The target was tRNA pseudouridine synthase A from Actinomycetota, an enzyme that converts uridine to pseudouridine in tRNA. Its site comprised helices and adjoining loops, mixing hydrophobic, polar and charged side chains.

Target sequence: MIRLRVYLAYDGSGFHGWACQMDARSVQSEIENTIGALIHQLDLPTIVAGRTDAGVHARAQVFHFDIARNHPQMNKLTAERINKALPGDIRIHKIEEAPYGFDARFSALWREYTYTICDDPTGPTPLHRHEVFAWPVSLDIDKLNEASQCLIGVHDFFAFCKEKPKTTTIREVQRLEWHRNKDNYVVMTIRADAFCYSMVRSIVGALLPIGDGRRPVTWTQHLLSQESKISHIQTMQAFPLVLERVGYPPDKELFARQSETRARRG

Starting nanobody sequence: ELQLVESGGGLVQAGGSLTVSCAASGFTISNYVTGWSRQAPGKERELVAYIFVSGSTDYEDTVKGRFTISRDNAKNTLYLQMNSLKPEDTAMYYCARILNSDGRYIYWGQGTQVTVSG

Computed backbone of the complex, before any changes:
Amino acid sequence: MIRLRVYLAYDGSGFHGWACQMDARSVQSEIENTIGALIHQLDLPTIVAGRTDAGVHARAQVFHFDIARNHPQMNKLTAERINKALPGDIRIHKIEEAPYGFDARFSALWREYTYTICDDPTGPTPLHRHEVFAWPVSLDIDKLNEASQCLIGVHDFFAFCKEKPKTTTIREVQRLEWHRNKDNYVVMTIRADAFCYSMVRSIVGALLPIGDGRRPVTWTQHLLSQESKISHIQTMQAFPLVLERVGYPPDKELFARQSETRARRG
Amino acid sequence: ELQLVESGGGLVQAGGSLTVSCAASGFTISNYVTGWSRQAPGKERELVAYIFVSGSTDYEDTVKGRFTISRDNAKNTLYLQMNSLKPEDTAMYYCARILNSDGRYIYWGQGTQVTVSG
């Protein structure tokens, strides 16, 4: 058996998320059905670095699957051939034999997302309406960045998890910052070792009231309390959220990283 | 209610042509990978041709160049045009929808018999 590592992008607007569902279009089912048909292997399980929610986009997602080394249809496993079969809202950038010890989920060091907001009262240009969230009140970038500081580092993000995972809600947020881009949109960038369900969208929902002046900068510290289970955090809409990149260690460290991640998360 | 109903099979002489069709109901065929399989006497069922969501197609090596899969999305119908038929193409031909996720398996129709004589 060999492991194939796959890099891809997708427009999430036509999908009910990454994960397969019974009667809904998912990124996982499109990929598994397409590759499975190409290689005549109808049960083709994939492992992804980050499951994205319904409507969430990816600029650089990663998954892997395993295949027999001498599979008769190996020559069909090229980005060109797979892309010819895929719908236009999914694009394979690269497919290759993974180095020893690679696991798309457990070898990853971090995932990085952006969330884009227009705080101009006239809203964003209509051409950006499918990827930029309209916020009717001016946002104070300095307050957003100040409030974000207490979320950086290792914390229990229980209050920000829409569904409780079977394992821990402890995560390491490595980067959380706000800036204005060239279109004057407010952009949040967040990087962490992993995220729980809807965590990024809940973090945005918690911070926006601070940015528009409805909550004090200290509100974020209050929400990190393990006793804030009933906090009033709005989970923001999915369409402004993009998985930008997944980080992996050098090849020599992949096996050690996978073992470390499994020990912490199960 | 999901249904796949094949038709158009029959007896044809070697070198001849035949088109089989599959009327789908209960789902939109253009949203799934769909195709044709066949089962010859004493053999296992094999995939013959498929059409992907994008409209791209793929074929088993032994039928490439002779068979053409297509679909009519307005009629929700899948077709297999078979040219230059050989006796080894004799089989029951089945329409299929591929769905591998969550332990689901291929949905098959009842089949239509194609018999190539001579």

Numbering runs sequentially along each chain, not by an antibody scheme. All structures and effects on binding were computed predictions, not measurements. Each round mutated the best binder so far, called the working design.

## Round 1: Position 58

Predicted binding for the aspartate 58 to serine variant was weaker than for the starting design. In CDR2, Asp58 had formed salt bridges with the target's Lys76 and Arg81, which a neutral serine cannot do. That probably explained the loss, although the variant could not be placed reliably.

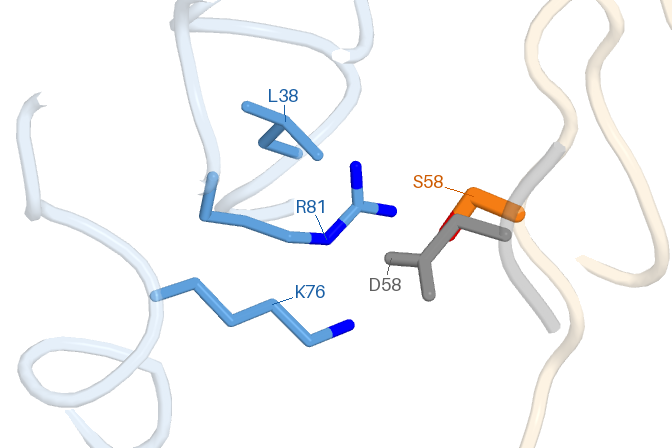
Aspartate 58 (gray) to serine (orange), with target residues Leu38, Lys76 and Arg81 in blue. Throughout, dashed lines are the polar contacts of just the one model drawn; the discussion ignores those that don't recur across predictions.

## Round 2: Position 56

Against the target, the serine 56 to tryptophan variant was predicted to perform about on par with the working design, and was not kept. This CDR2 serine had hydrogen-bonded to target Arg81 and rested against Lys84. Tryptophan covered Leu38, Lys84 and Ala85, but Arg81 lost that bond and another to the backbone of binder Thr57. Added packing may have offset the lost bonds.

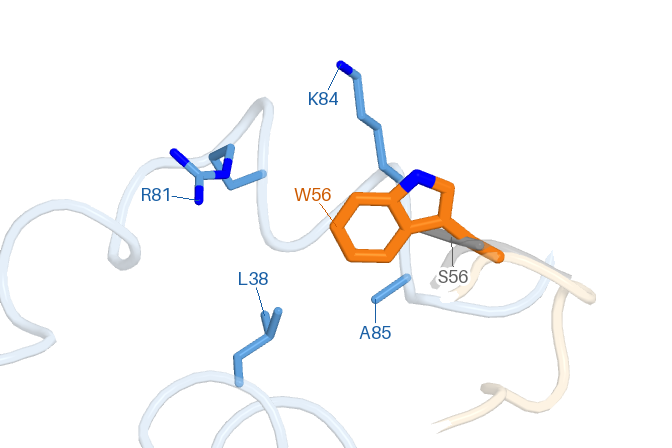
Serine 56 to tryptophan, beside target Leu38, Arg81, Lys84 and Ala85.

## Round 3: Positions 33, 50 and 52

Valine 33 to tyrosine, tyrosine 50 to glycine and phenylalanine 52 to leucine were evaluated together; the computed verdict was detrimental. Val33 in CDR1 had touched target Asn33. In CDR2, Tyr50 had met target Ala37, and Phe52 had covered Thr34, Ala37, Leu38 and Ala85. No dependable complex emerged, perhaps because two aromatic packing surfaces were gone.

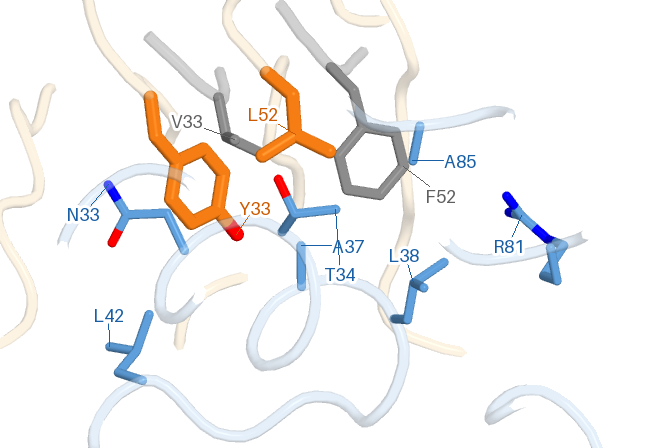
Phenylalanine 52 to leucine and valine 33 to tyrosine, near target Asn33, Thr34, Ala37 and Leu38.

## Round 4: Positions 54, 98 and 102

Serine 54 to tryptophan, isoleucine 98 to asparagine and aspartate 102 to valine made predicted binding worse. Ser54 in CDR2 had hydrogen-bonded to the target backbone at Lys84 and Ala85. In CDR3, Ile98 had leaned on target Leu42, while Asp102 grazed Cys20. The variant's placement was uncertain; bulk at 54 and polarity at 98 were both plausible causes.

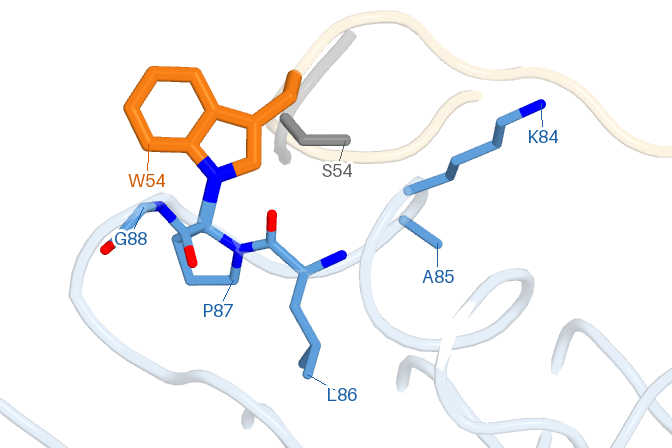
Serine 54 to tryptophan, beside target Lys84, Ala85 and Pro87.

## Round 5: Position 99

With leucine 99 to glycine, the binder was predicted to far outperform the working design, and replaced it. Both versions of this CDR3 residue only brushed target Asn33, and binder Ser56 lost its hydrogen bond to target Arg81, so contacts did not explain the gain. Glycine may have let the loop adopt a more suitable shape.

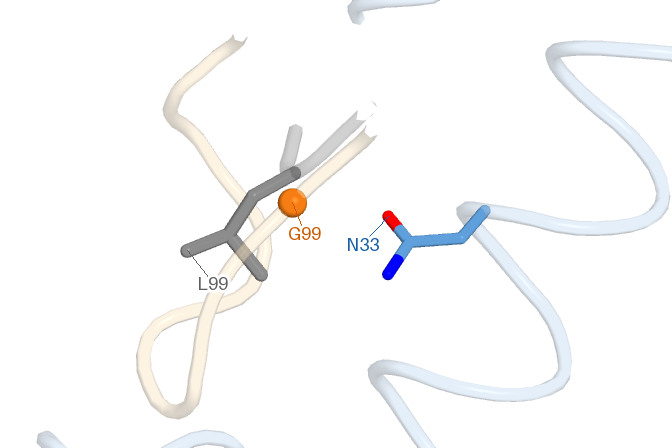
Leucine 99 to glycine, next to target Asn33.

## Round 6: Positions 31, 98 and 106

Modelled binding was stronger with asparagine 31 to arginine, isoleucine 98 to leucine and isoleucine 106 to valine, and all were carried forward. Position 31 in CDR1 still skimmed target Glu30. In CDR3, 98 stayed against target Asn33 and Leu42, and 106 against Leu42.

Elsewhere in the binder, framework Leu47 reached target Ala37 and Leu42, the Gly99 backbone hydrogen-bonded to Asn33, and Tyr50 left Ala37. The reshaped hydrophobic side chains may have improved the fit, but no mutation could be credited alone.

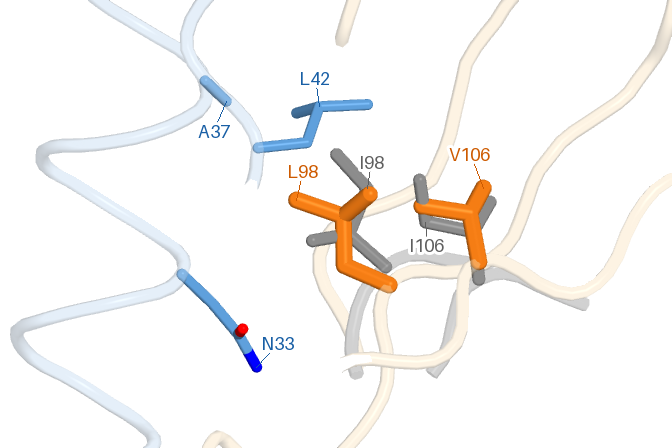
Isoleucine 98 to leucine and isoleucine 106 to valine, with target Asn33, Ala37 and Leu42.

## Round 7: Positions 53 and 106

The variant with valine 53 to asparagine and valine 106 to leucine performed far worse than the working design in the prediction. Asn53 in CDR2 turned a faint contact with target Glu30 into a hydrogen bond, and Leu106 still met Leu42. However, binder Leu47 left target Ala37 and Leu42, and binder Arg104 lost a salt bridge to Glu32. Those losses may have outweighed the new bond.

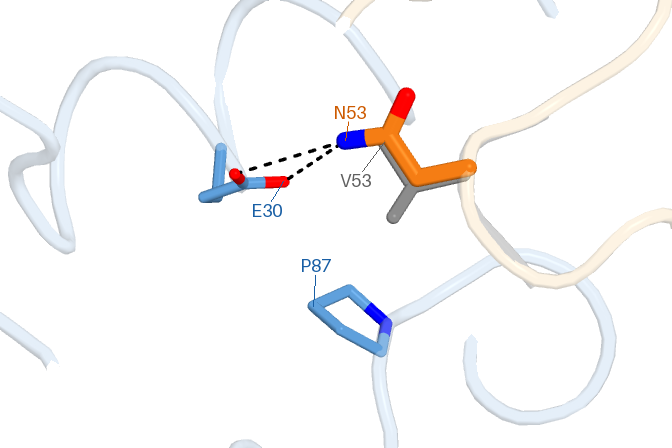
Valine 53 to asparagine, near target Glu30 and Pro87.

## Round 8: Positions 56 and 100

For serine 56 to aspartate with asparagine 100 to arginine, the computed verdict was beneficial, and both joined the working design. Asp56 traded a hydrogen bond to the target's Lys84 backbone for a salt bridge with Arg81. Arg100 in CDR3 left target Ser29 for Cys20 and paired with Glu32, which binder Arg104 released. Binder Tyr105 also reached target Asp43. Either new charge pair could have helped.

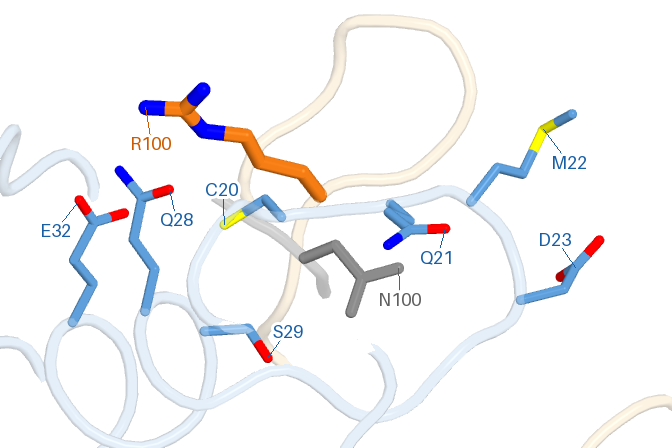
Asparagine 100 to arginine, with target Cys20, Ser29 and Glu32.

## Round 9: Positions 31, 56 and 98

Arginine 31 to asparagine, aspartate 56 to tyrosine and leucine 98 to serine made the modelled nanobody bind worse. Position 31 lost only a marginal contact. Tyr56 lay against target Lys84 and Ala85 without the Arg81 salt bridge, and Ser98 kept target Asn33 but lost Ala37 and Leu42. Lost charge pairing and hydrophobic cover may both have mattered.

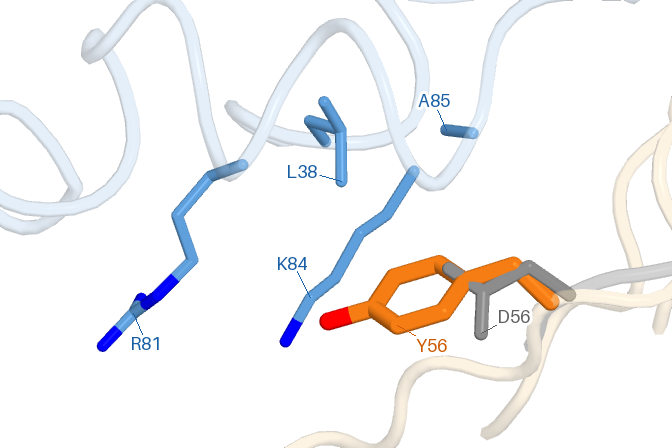
Aspartate 56 to tyrosine, beside target Arg81, Lys84 and Ala85.

## Round 10: Position 100

With arginine 100 to asparagine, the binder was predicted to perform much like the working design, which kept Arg100. Asparagine gave up the salt bridge to target Glu32 and only grazed Cys20, Gln21, Met22 and Ser29. Since this reversal mattered little, Asp56 probably supplied most of the gain in round 8.

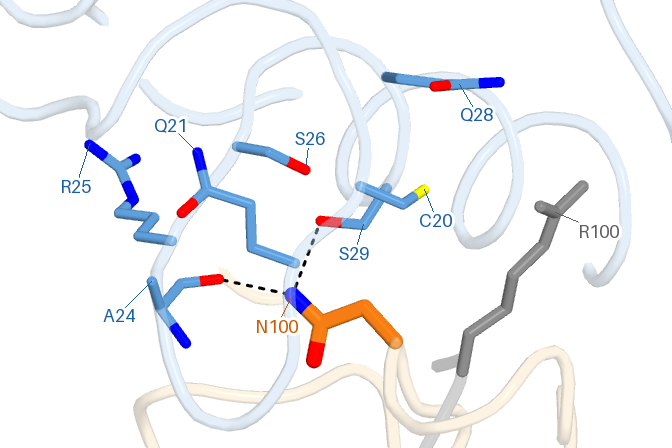
Arginine 100 to asparagine, near target Cys20, Gln21 and Ser29.

## Round 11: Position 52

Predicted binding for the phenylalanine 52 to threonine variant was far weaker than for the working design. The ring had spanned target Thr34, Ala37, Leu38 and Ala85, and without it no convincing complex formed. Threonine was probably too small and polar to cover this largely nonpolar helical surface.

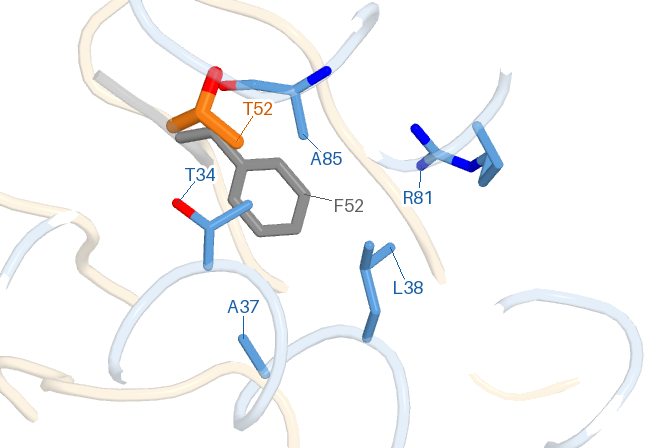
Phenylalanine 52 to threonine, laid onto the earlier design's pose, with target Thr34, Ala37, Leu38 and Ala85.

## Round 12: Positions 56, 98 and 104

Against the target, the variant with aspartate 56 to alanine, leucine 98 to serine and arginine 104 to leucine was expected to perform far worse. Ala56 could not pair with target Arg81, and binder residues 98 and 47 both lost target Ala37 and Leu42. Position 104 in CDR3 had no consistent contact before or after, making the other mutations likelier causes.

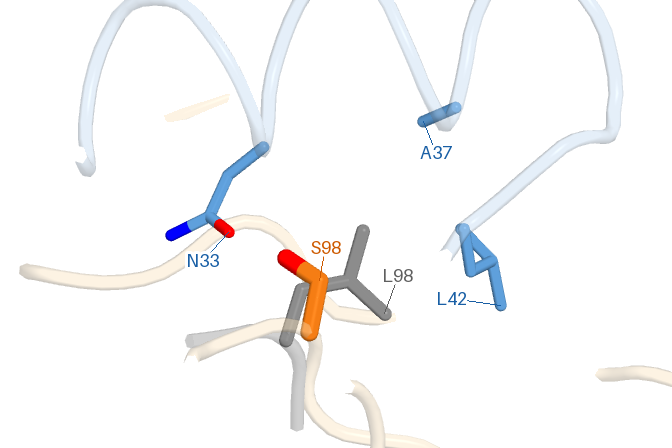
Leucine 98 to serine, with target Asn33, Ala37 and Leu42.

## Round 13: Positions 31, 53 and 106

Arginine 31 to lysine, valine 53 to isoleucine and valine 106 to lysine were together computed to be detrimental. Positions 31 and 53 remained peripheral. Lys106 still touched target Leu42 and added a hydrogen bond to its backbone, while binder Asp56 gained a salt bridge to target Lys84. These added contacts did not explain the decline.

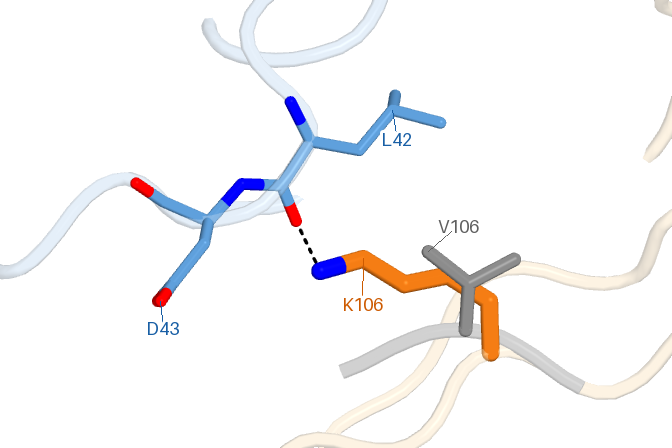
Valine 106 to lysine, beside target Leu42 and Asp43.

## Round 14: Positions 52, 54 and 56

Phenylalanine 52 to leucine, serine 54 to methionine and aspartate 56 to glutamine made predicted binding far worse. CDR2 lost its ring against the target's helices, its small hydrogen-bonding residue beside Lys84 and Ala85, and a charge facing Arg81. Any of these could have contributed, and no trustworthy placement was available to inspect.

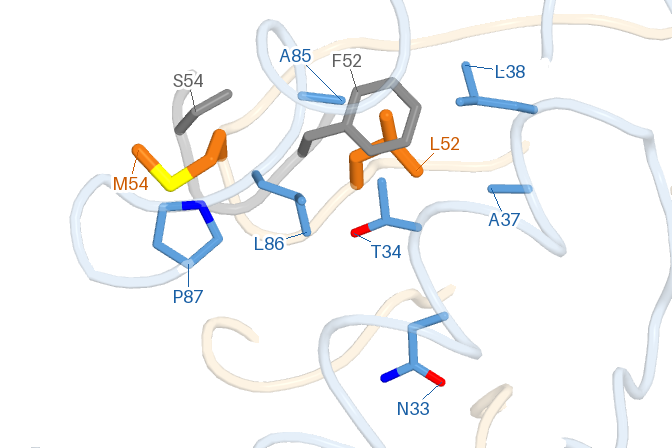
Phenylalanine 52 to leucine and serine 54 to methionine, near target Thr34, Leu38, Ala85 and Pro87.

## Round 15: Positions 98 and 105

With leucine 98 to histidine and tyrosine 105 to asparagine, the binder was predicted to underperform the working design. His98 kept target Asn33 and Ala37 but lost Leu42, and binder Leu47 lost Ala37 and Leu42. Asn105 in CDR3 retained target Asp43 and added packing on Leu42 and a hydrogen bond to its backbone. Polar side chains apparently substituted poorly for hydrophobic cover.

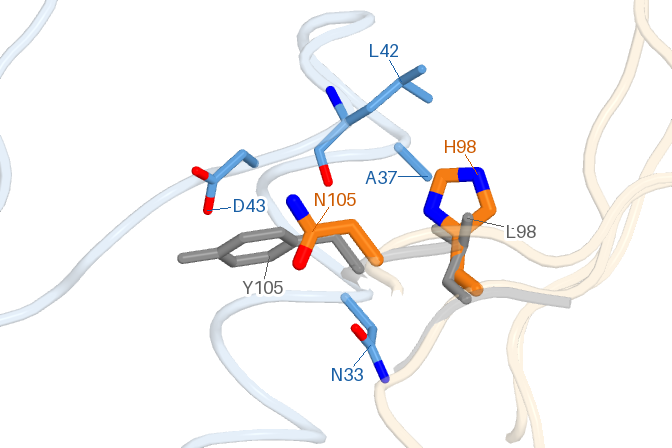
Leucine 98 to histidine and tyrosine 105 to asparagine, with target Asn33, Ala37, Leu42 and Asp43.

## The overall best

The round 8 design ranked best, with predicted binding far better than at the start. Its new residues were Arg31, Asp56, Leu98, Gly99, Arg100 and Val106.

Final sequence: ELQLVESGGGLVQAGGSLTVSCAASGFTISRYVTGWSRQAPGKERELVAYIFVSGDTDYEDTVKGRFTISRDNAKNTLYLQMNSLKPEDTAMYYCARLGRSDGRYVYWGQGTQVTVSG

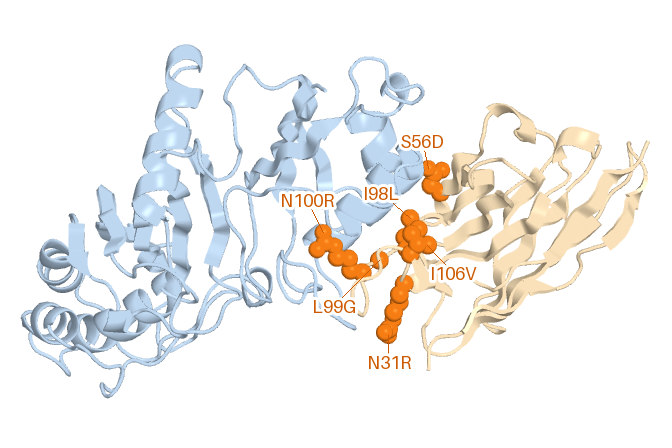
The final complex, with the target pale blue, the binder pale orange and side chains that differ from the start as orange spheres.

In CDR2, the predictions favored aromatic Phe52 over the target's Thr34, Ala37, Leu38 and Ala85, with acidic Asp56 and Asp58 facing target Arg81, and Asp58 also reaching Lys76. In CDR3 they favored glycine at 99 and accepted arginine or asparagine at 100. Less certainly, because these positions changed only in groups, they favored a small hydrogen-bonding serine at 54 and hydrophobic Leu98 and Val106, which joined framework Leu47 and Trp108 around target Leu42. They argued against removing the ring at 52, neutralizing 58, or trading hydrophobic cover of target Ala37 and Leu42 for extra polar contacts.